The target is a bacterial DUF2442 domain-containing protein: MLHVTFASHLGGHRLHLCFNDGTAGDIDLATNLDGPIFEPLRNVEYFANFDLSGPTLEWPNGADFAPEYLRDLVLDSASVTHADG

The starting binder is an antibody Fv: VH: QVQLQQSGAELARPGASVKLSCKASGYDLLLQPMQWLKQRPGQGLEWIGAIVPSLGITKFTQKFKDKATLTADKSSTTAYMQLSSLASEDSAVYYCARETGGVPFGGYWGQGTTLTVSS VL: QAVVTQESALTTSPGETVTLTCRSSTGAVAKHNFVNWVQEKPDHLFTGLIGGTSNREPGVPARFSGSLIGDKAALIITGAQTEDEAIYFCALRYNQLWVFGGGTKLTVL

Predicted structure:
């Protein structure tokens, strides 16, 4: 079962993430905060206050992301030459 | 193959500082955390913290956040742990461990560095 | 801070099945604690056995298995062998931090 093994706030809405399948890299979630439950995460101080108590990132209001979604974002961000590569 | 080679035994006096090293060789992913652990004689393991070598990002247990400083030099693939304000309870064997496939303690372990703090 | 508790010592015989347990002071051990099991043999030789509660590491013999039993994590050695005499540690993740148990010394006679 895919899960996040390490997460650290890099500033803004950027995070460094590692997964149990060996995937690792940085993401920026600034444009992925659509919907009422994600609105508080637009505030950087609130965004930085996540937990990793389970298989993925979780915020105090119960917002989370599927591990597969986050891994896909990491993989897409790692492509410096082409996102569709 | 990944191998972790730790620095040699250290003898220190109370109040001093020491810097221990852990050099990774072979296949190494600089984006993955390197773990640090402490084992006192006749006692269990304690997790100190971890560092992501490429970024210098660290995490510590509360007990060690003011005792240990983790750094890394990605050009030499070496991680470091500095222990400050040494006391007798810091006498222990210290290990670095490299996760495999995202399993923090399932991968490679260094051979350990023995630190002795004596007056 | 959470405390992780293991049996201090267990004795078994070659061919027997032995179960080592790992208890959390905060409540029942669950999948979100991502339990790891590590073996220590003489001269500080550490080998990771199990991660994520039940996932055996490559090269680890099939006689080692991990699971949750009741409120505890368990390492089960089915058909213990003399070379399994070692100290076994469990580690539990709480949020982003790890806590190790005190270790179980397994004697195989």
């Amino acid at each position: 079962m895919l899960h996040v093994t390490f997460a650290s706030h890099l500033g803004g809405h950027r995070l460094h993430l590692c997964f149990n399948d060996g995937t690792a890299g940085d993401i920026d979630l600034a444009t992925n905060l659509d919907g009422p439950i994600f609105e508080p995460l637009r505030n950087v101080e609130y965004f930085a206050n996540f937990d990793l108590s389970g298989p993925t990132l979780e915020w105090p209001n119960g917002a989370d992301f599927a591990p597969e979604y986050l891994r896909d974002l990491v993989l897409d961000s790692a492509s410096v030459t082409h996102a569709d590569g | 193959q990944v191998q972790l080679q730790q620095s040699g035994a250290e003898l220190a006096r109370p109040g001093a500082s020491v810097k221990l090293s852990c050099k990774a060789s072979g296949y190494d992913l600089l984006l993955q955390p390197m773990q640090w652990l402490k084992q006192r004689p006749g006692q269990g393991l304690e997790w100190i913290g971890a560092i992501v070598p490429s970024l210098g990002i660290t995490k510590f247990t509360q007990k060690f956040k003011d005792k240990a400083t983790l750094t890394a030099d990605k050009s030499s693939t070496t991680a470091y742990m500095q222990l400050s304000s040494l006391a007798s309870e810091d006498s222990a064997v210290y290990y670095c461990a490299r996760e495999t496939g995202g399993v923090p303690f399932g991968g490679y372990w260094g051979q350990g560095t023995t630190l002795t703090v004596s007056s | 801070q959470a405390v992780v508790t293991q049996e201090s010592a267990l004795t078994t015989s070659p061919g027997e099945t032995v179960t080592l347990t790992c208890r959390s002071s905060t409540g029942a051990v669950a999948k979100h604690n991502f339990v790891n099991w590590v073996q220590e043999k003489p001269d500080h030789l550490f080998t990771g056995l199990i991660g994520g509660t039940s996932n055996r590491e490559p090269g680890v013999p099939a006689r080692f298995s991990g699971s949750l039993i009741g409120d505890k994590a368990a390492l089960i050695i089915t058909g213990a062998q003399t070379e399994d005499e070692a100290i076994y540690f469990c580690a539990l993740r709480y949020n982003q931090l790890w806590v190790f148990g005190g270790g179980t010394k397994l004697t195989v006679l």

Numbering runs sequentially along each chain, not by an antibody scheme. The heavy chain lies across target strands bearing Phe6, Ser8, Leu10, His16 and Cys18. The light chain meets the neighbouring target loops, around His3 and Val4 and from Asp51 to Pro55. All structures here are predicted, and every outcome comes from comparing modelled interfaces, not from measurement.

## Trial 1: heavy 33 and 55

Changing heavy Pro33 to Arg and heavy Leu55 to Phe gives a design that ranks far worse than the parent sequence, the best so far. The proline rests on target Phe6 and Cys18, and the leucine on target His16. A long, charged arginine may suit that nonpolar patch poorly, but the variant cannot be placed reliably, so its contacts are unknown.

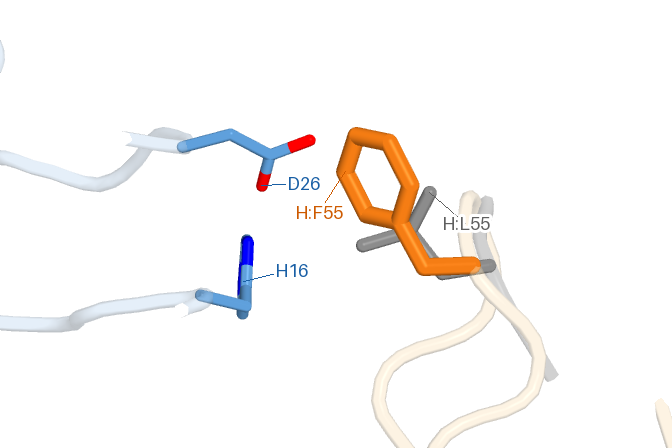
Heavy Leu55 to Phe, overlaid on the parent pose, with the old side chain gray, the new one orange, and target His16 and Asp26 blue. In every panel, a dashed line is a polar contact in that particular model; some don't hold up in repeat predictions, and the text doesn't count them.

## Trial 2: heavy 102, light 93

With heavy Gly102 to Arg and light Arg93 to Lys, predicted affinity is much lower. Light Arg93 hydrogen-bonds to the backbone of target Val4, Leu52 and Gly54, whereas the glycine only grazes the target. Lysine keeps the charge but lacks the branched guanidinium that probably supports this network. No dependable structure emerges to check that.

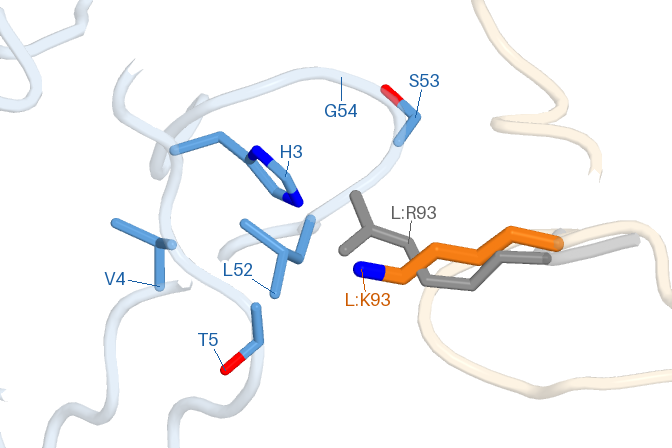
Light Arg93 to Lys, overlaid on the parent pose near target Val4, Leu52 and Gly54.

## Trial 3: heavy 31 and 102

Heavy Leu31 to Phe with heavy Gly102 to Thr is expected to make a much weaker binder. The leucine lies against target His16 and Ala24, and its backbone hydrogen-bonds to that histidine. Both replacements add bulk, but with the binding geometry uncertain, crowding is only a guess.

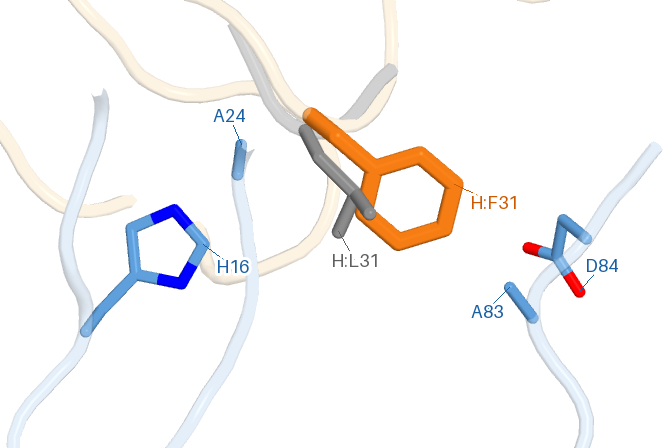
Heavy Leu31 to Phe, with target His16 and Ala24.

## Trial 4: heavy 101, light 34

Heavy Gly101 to Ser and light Phe34 to Leu leave the antibody far less likely to bind, by the model. The phenylalanine covers target His3, Gly54 and Pro55, and the glycine skims target Asn20 to Gly22. Leucine may be a poor stand-in for a flat ring, though the new contacts are unresolved.

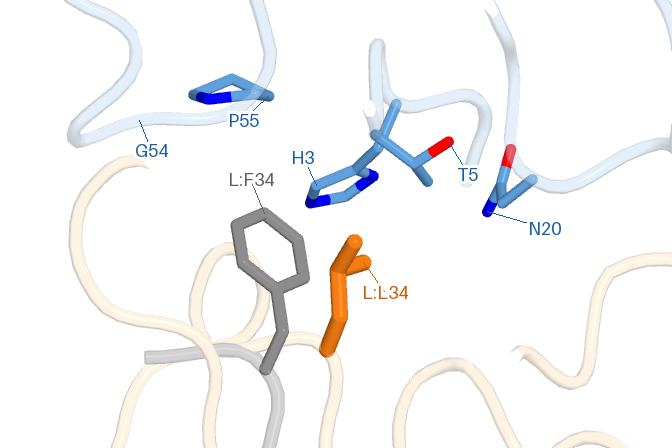
Light Phe34 to Leu, beside target His3, Gly54 and Pro55.

## Trial 5: heavy 29 and 101

The pairing of heavy Leu29 to Val with heavy Gly101 to Tyr ranks far worse. The leucine has no lasting contact with the target, so suspicion falls on the tyrosine, which may not fit beside the target's Asn20 to Gly22 turn. The model finds no convincing placement.

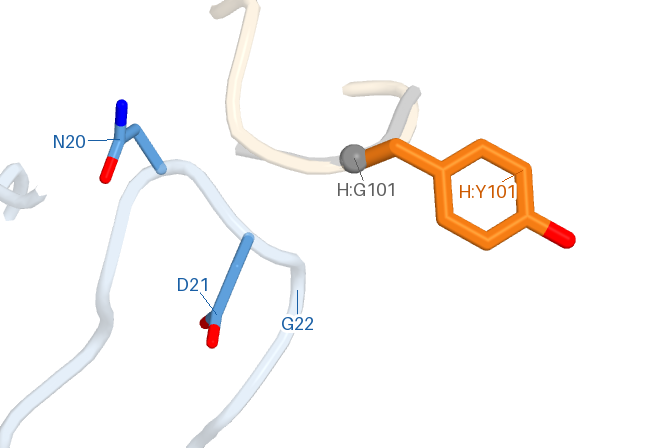
Heavy Gly101 to Tyr, overlaid on the parent pose near target Asn20, Asp21 and Gly22.

## Trial 6: heavy 101, light 95

After heavy Gly101 to Ile and light Asn95 to Pro, predicted affinity falls steeply. The asparagine hydrogen-bonds to target Asp51 and the backbone of target Leu52. Proline cannot donate such bonds, and isoleucine adds bulk where there was none. Either could explain why no clear binding mode appears.

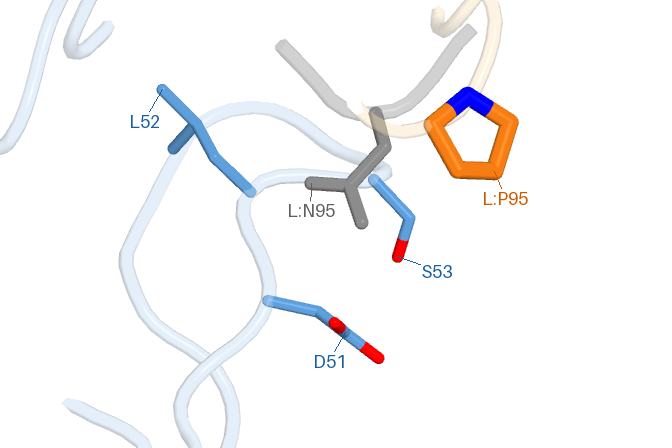
Light Asn95 to Pro, overlaid on the parent pose near target Asp51 and Leu52.

## Trial 7: light 34 and 95

Combining light Phe34 to Leu with light Asn95 to Ser is expected to give a far weaker binder. Both original residues hold the target loop from Asp51 to Pro55. Serine is polar but may be too short to replace the amide, although the complex is too uncertain to tell, and the aromatic ring is lost too.

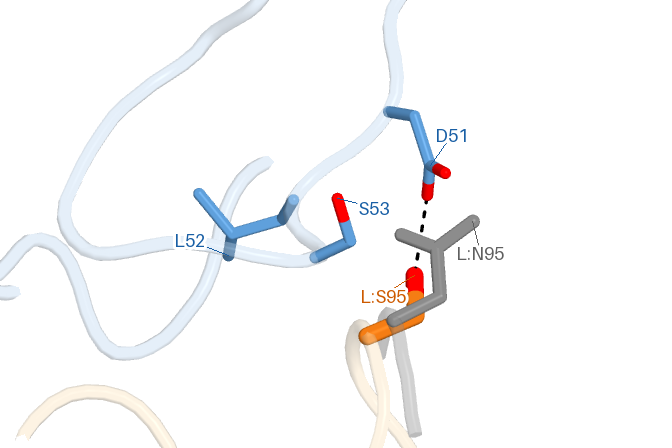
Light Asn95 to Ser, with target Asp51, Leu52 and Ser53.

## Trial 8: heavy 32 and 57, light 34

Heavy Gln32 to Asn, heavy Ile57 to Asn and light Phe34 to Gln together rank far worse. Heavy Gln32 bonds to the backbone of target Gly22, and heavy Ile57 sits among target Phe6, Ser8, Leu10 and His16. Shortening the glutamine while turning hydrophobic side chains into amides plausibly loosens both chains, but the new contacts cannot be assigned.

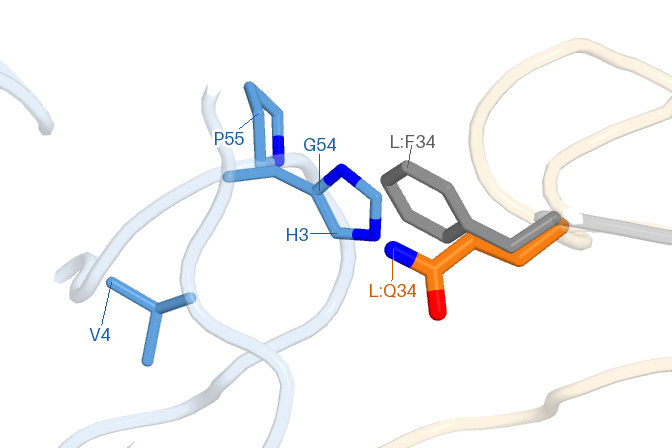
Light Phe34 to Gln, overlaid on the parent pose near target His3, Gly54 and Pro55.

## Trial 9: heavy 55 and 101

By the model, heavy Leu55 to Ile plus heavy Gly101 to Ser makes binding much less likely. Isoleucine moves a branch point beside target His16, and serine may restrict a backbone shape that glycine allows. Without a trustworthy structure, the contacts do not explain so large an effect.

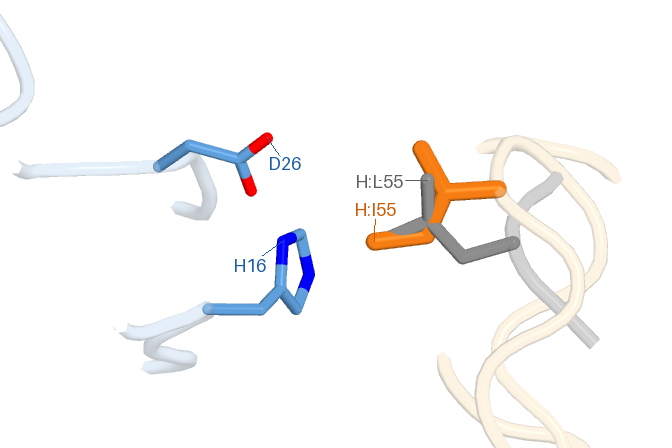
Heavy Leu55 to Ile, beside target His16 and Asp26.

## Trial 10: heavy 34, light 93

Predicted affinity with heavy Met34 to Leu and light Arg93 to Gln is far lower. The methionine makes no persistent target contact, so the arginine is the likelier loss. Glutamine, shorter and neutral, probably cannot bridge the backbone at target Val4, Leu52 and Gly54, though its own position is undetermined.

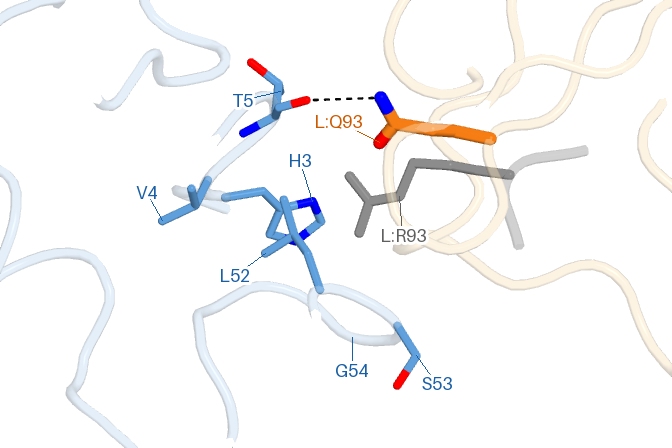
Light Arg93 to Gln, with target Val4, Leu52 and Gly54.

## Trial 11: heavy 101, light 34 and 93

A variant carrying heavy Gly101 to Ala, light Phe34 to Trp and light Arg93 to Phe ranks far worse, so the starting design remains the parent sequence. A phenyl ring cannot supply the arginine's hydrogen bonds, and tryptophan may be oversized against target His3 and Pro55. The model settles on no arrangement that would test either idea.

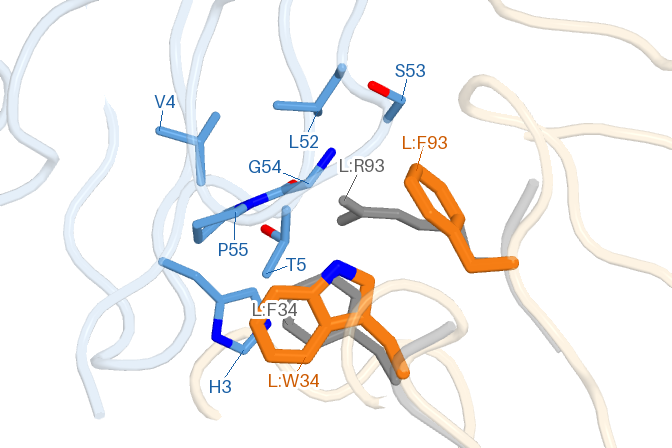
Light Phe34 to Trp and Arg93 to Phe, overlaid on the parent pose near target His3, Leu52 and Pro55.

## Trial 12: heavy 31, 55 and 104

With heavy Leu31 to His, heavy Leu55 to His and heavy Pro104 to Val, the design is expected to be a much stronger binder, and it becomes the parent sequence. Heavy His55 keeps the contact with target His16, reaches target Leu10 and gains a hydrogen bond to target Asp26. An imidazole can both pack and donate a hydrogen bond, which seems to suit this partly acidic, partly nonpolar spot.

Heavy His31 retains the backbone bond to target His16 but loses the leucine's packing, and heavy 104 has no regular target contact before or after. Heavy His55 is thus the most visible explanation, although the trial does not isolate it.

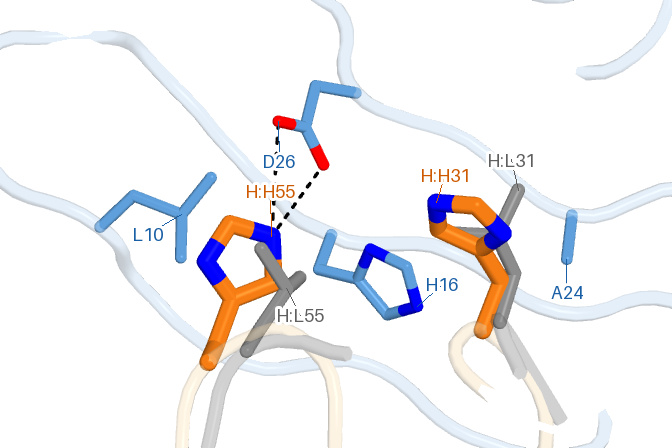
Heavy Leu31 to His and Leu55 to His, with target Leu10, His16, Ala24 and Asp26.

## Trial 13: heavy 57 and 102

Heavy Ile57 to Thr and heavy Gly102 to Asn give higher predicted affinity, and both are kept. The isoleucine was touching target Phe6 and Ser8; threonine gives up the ring but stays against the serine and hydrogen-bonds to it. The glycine was by now making a backbone-to-backbone bond with target Asn20, and asparagine brings an amide that bonds to the same residue. Matching small polar groups to polar partners may help at either site.

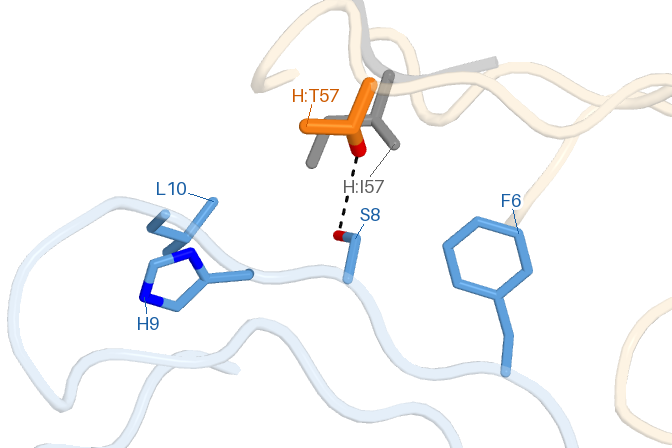
Heavy Ile57 to Thr, beside target Phe6 and Ser8.

## Trial 14: heavy 53, light 32

Adding heavy Pro53 to Met and light His32 to Asp produces a design that ranks better and takes over as the parent sequence. The histidine only brushed target Ser53 and Gly54, whereas the smaller aspartate settles against that glycine. Neither residue at heavy 53 consistently touches the target, so any contribution there is presumably indirect, perhaps through loop shape.

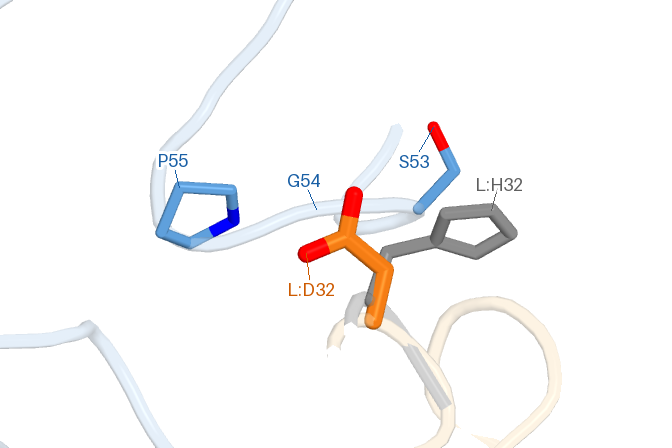
Light His32 to Asp, with target Ser53, Gly54 and Pro55.

## Trial 15: heavy 28 and 33

Heavy Asp28 to Tyr with heavy Pro33 to Val is far less likely to bind, by the model. Valine keeps the proline's contact with target Phe6 but loses target Cys18, and tyrosine drops the aspartate's faint touch on target Gly22. The antibody shifts, and heavy His55 no longer presses against target Asp26. The compact proline ring may help seat the heavy chain.

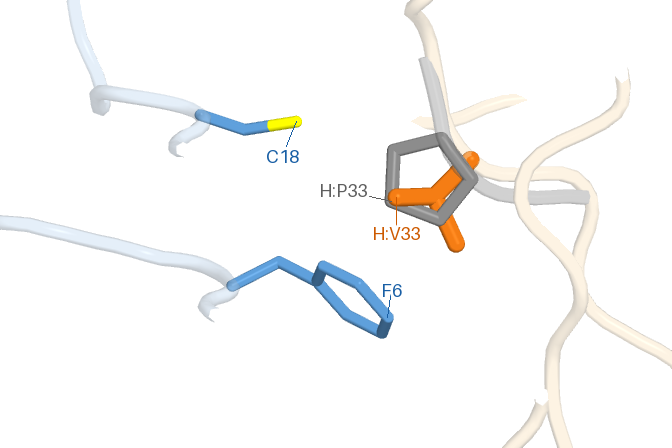
Heavy Pro33 to Val, beside target Phe6 and Cys18.

## Trial 16: heavy 50, light 34

The substitutions heavy Ala50 to Glu and light Phe34 to His lower predicted affinity sharply. The alanine lies at the edge of target Phe6, where glutamate could bury a charge. Histidine offers target His3, Gly54 and Pro55 a smaller, more polar ring. Both explanations are tentative, since the variant has no well-defined placement.

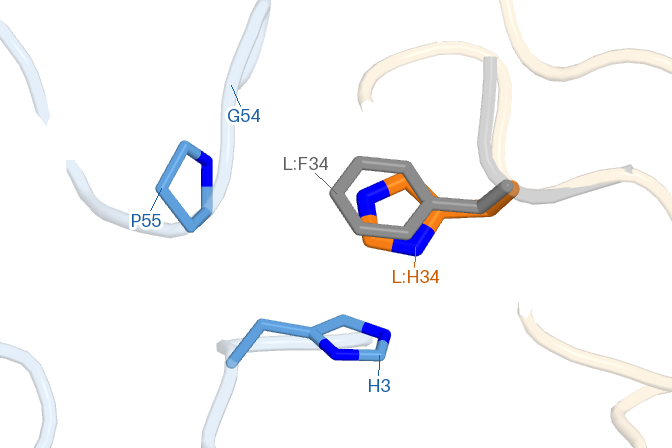
Light Phe34 to His, overlaid on the parent pose near target His3, Gly54 and Pro55.

## Trial 17: heavy 33, light 93

From heavy Pro33 to Ala and light Arg93 to Lys, a much weaker binder is expected. Alanine has less surface for target Phe6 and Cys18, and lysine again removes the guanidinium that ties into the target backbone. The predicted complex is too uncertain to separate these effects.

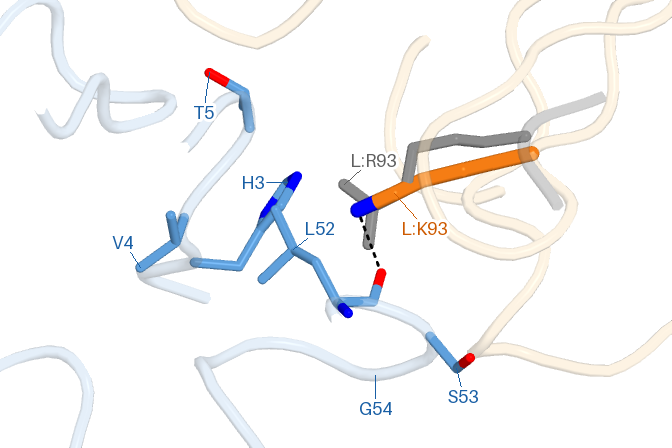
Light Arg93 to Lys, with target Val4, Leu52 and Gly54.

## Trial 18: heavy 28 and 102

Heavy Asp28 to Arg plus heavy Asn102 to Gln ranks worse, and the parent sequence stands. Arginine picks up contacts with target Ala83 and Asp84. Glutamine preserves the backbone bond to target Asn20 but loses the side-chain bond and packing, suggesting that its extra methylene overshoots. Heavy His55 also loses its packing against target Asp26.

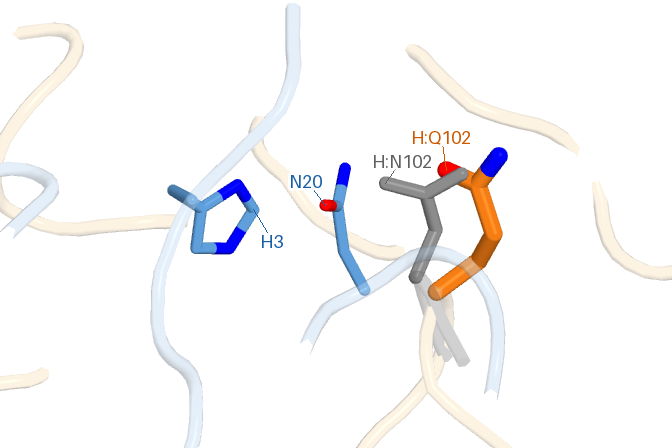
Heavy Asn102 to Gln, beside target His3 and Asn20.

## What the target wants

The best design overall comes from trial 14: VH: QVQLQQSGAELARPGASVKLSCKASGYDLLHQPMQWLKQRPGQGLEWIGAIVMSHGTTKFTQKFKDKATLTADKSSTTAYMQLSSLASEDSAVYYCARETGNVVFGGYWGQGTTLTVSS VL: QAVVTQESALTTSPGETVTLTCRSSTGAVAKDNFVNWVQEKPDHLFTGLIGGTSNREPGVPARFSGSLIGDKAALIITGAQTEDEAIYFCALRYNQLWVFGGGTKLTVL

It ranks far better than the start and carries heavy His31, Met53, His55, Thr57, Asn102 and Val104, with light Asp32.

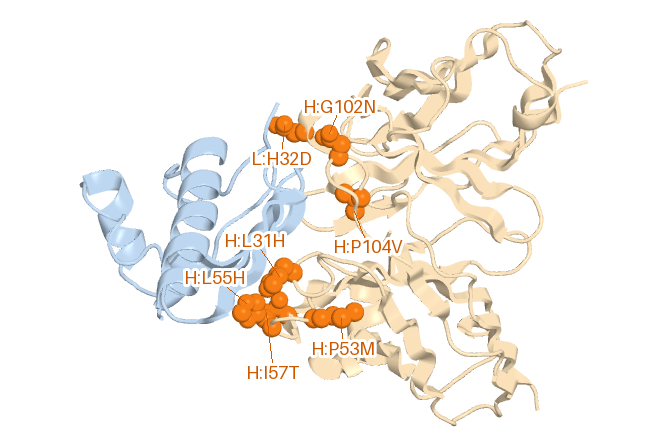
The final complex, with the target pale blue, the binder pale orange and side chains that differ from the start as orange spheres.

Because substitutions always came in groups, preferences at single positions are inferences. On the target strands, the predictions favor compact nonpolar residues, heavy Pro33 and Val52, over target Phe6, with heavy Lys59 alongside. Around these they favor polar side chains of suitable reach: heavy His55 for target Asp26, heavy Thr57 for target Ser8 and heavy Asn102 for target Asn20. Heavy His31, Gln32 and Glu99 add hydrogen bonds to target His16, Gly22 and Thr5, respectively.

On the target loops, the predictions favor a phenyl ring at light 34, arginine at light 93 for the exposed backbone, and asparagine at light 95 for target Asp51 and Leu52. They argue against replacing these residues or heavy Pro33, even conservatively, and against adding a side chain at heavy Gly101.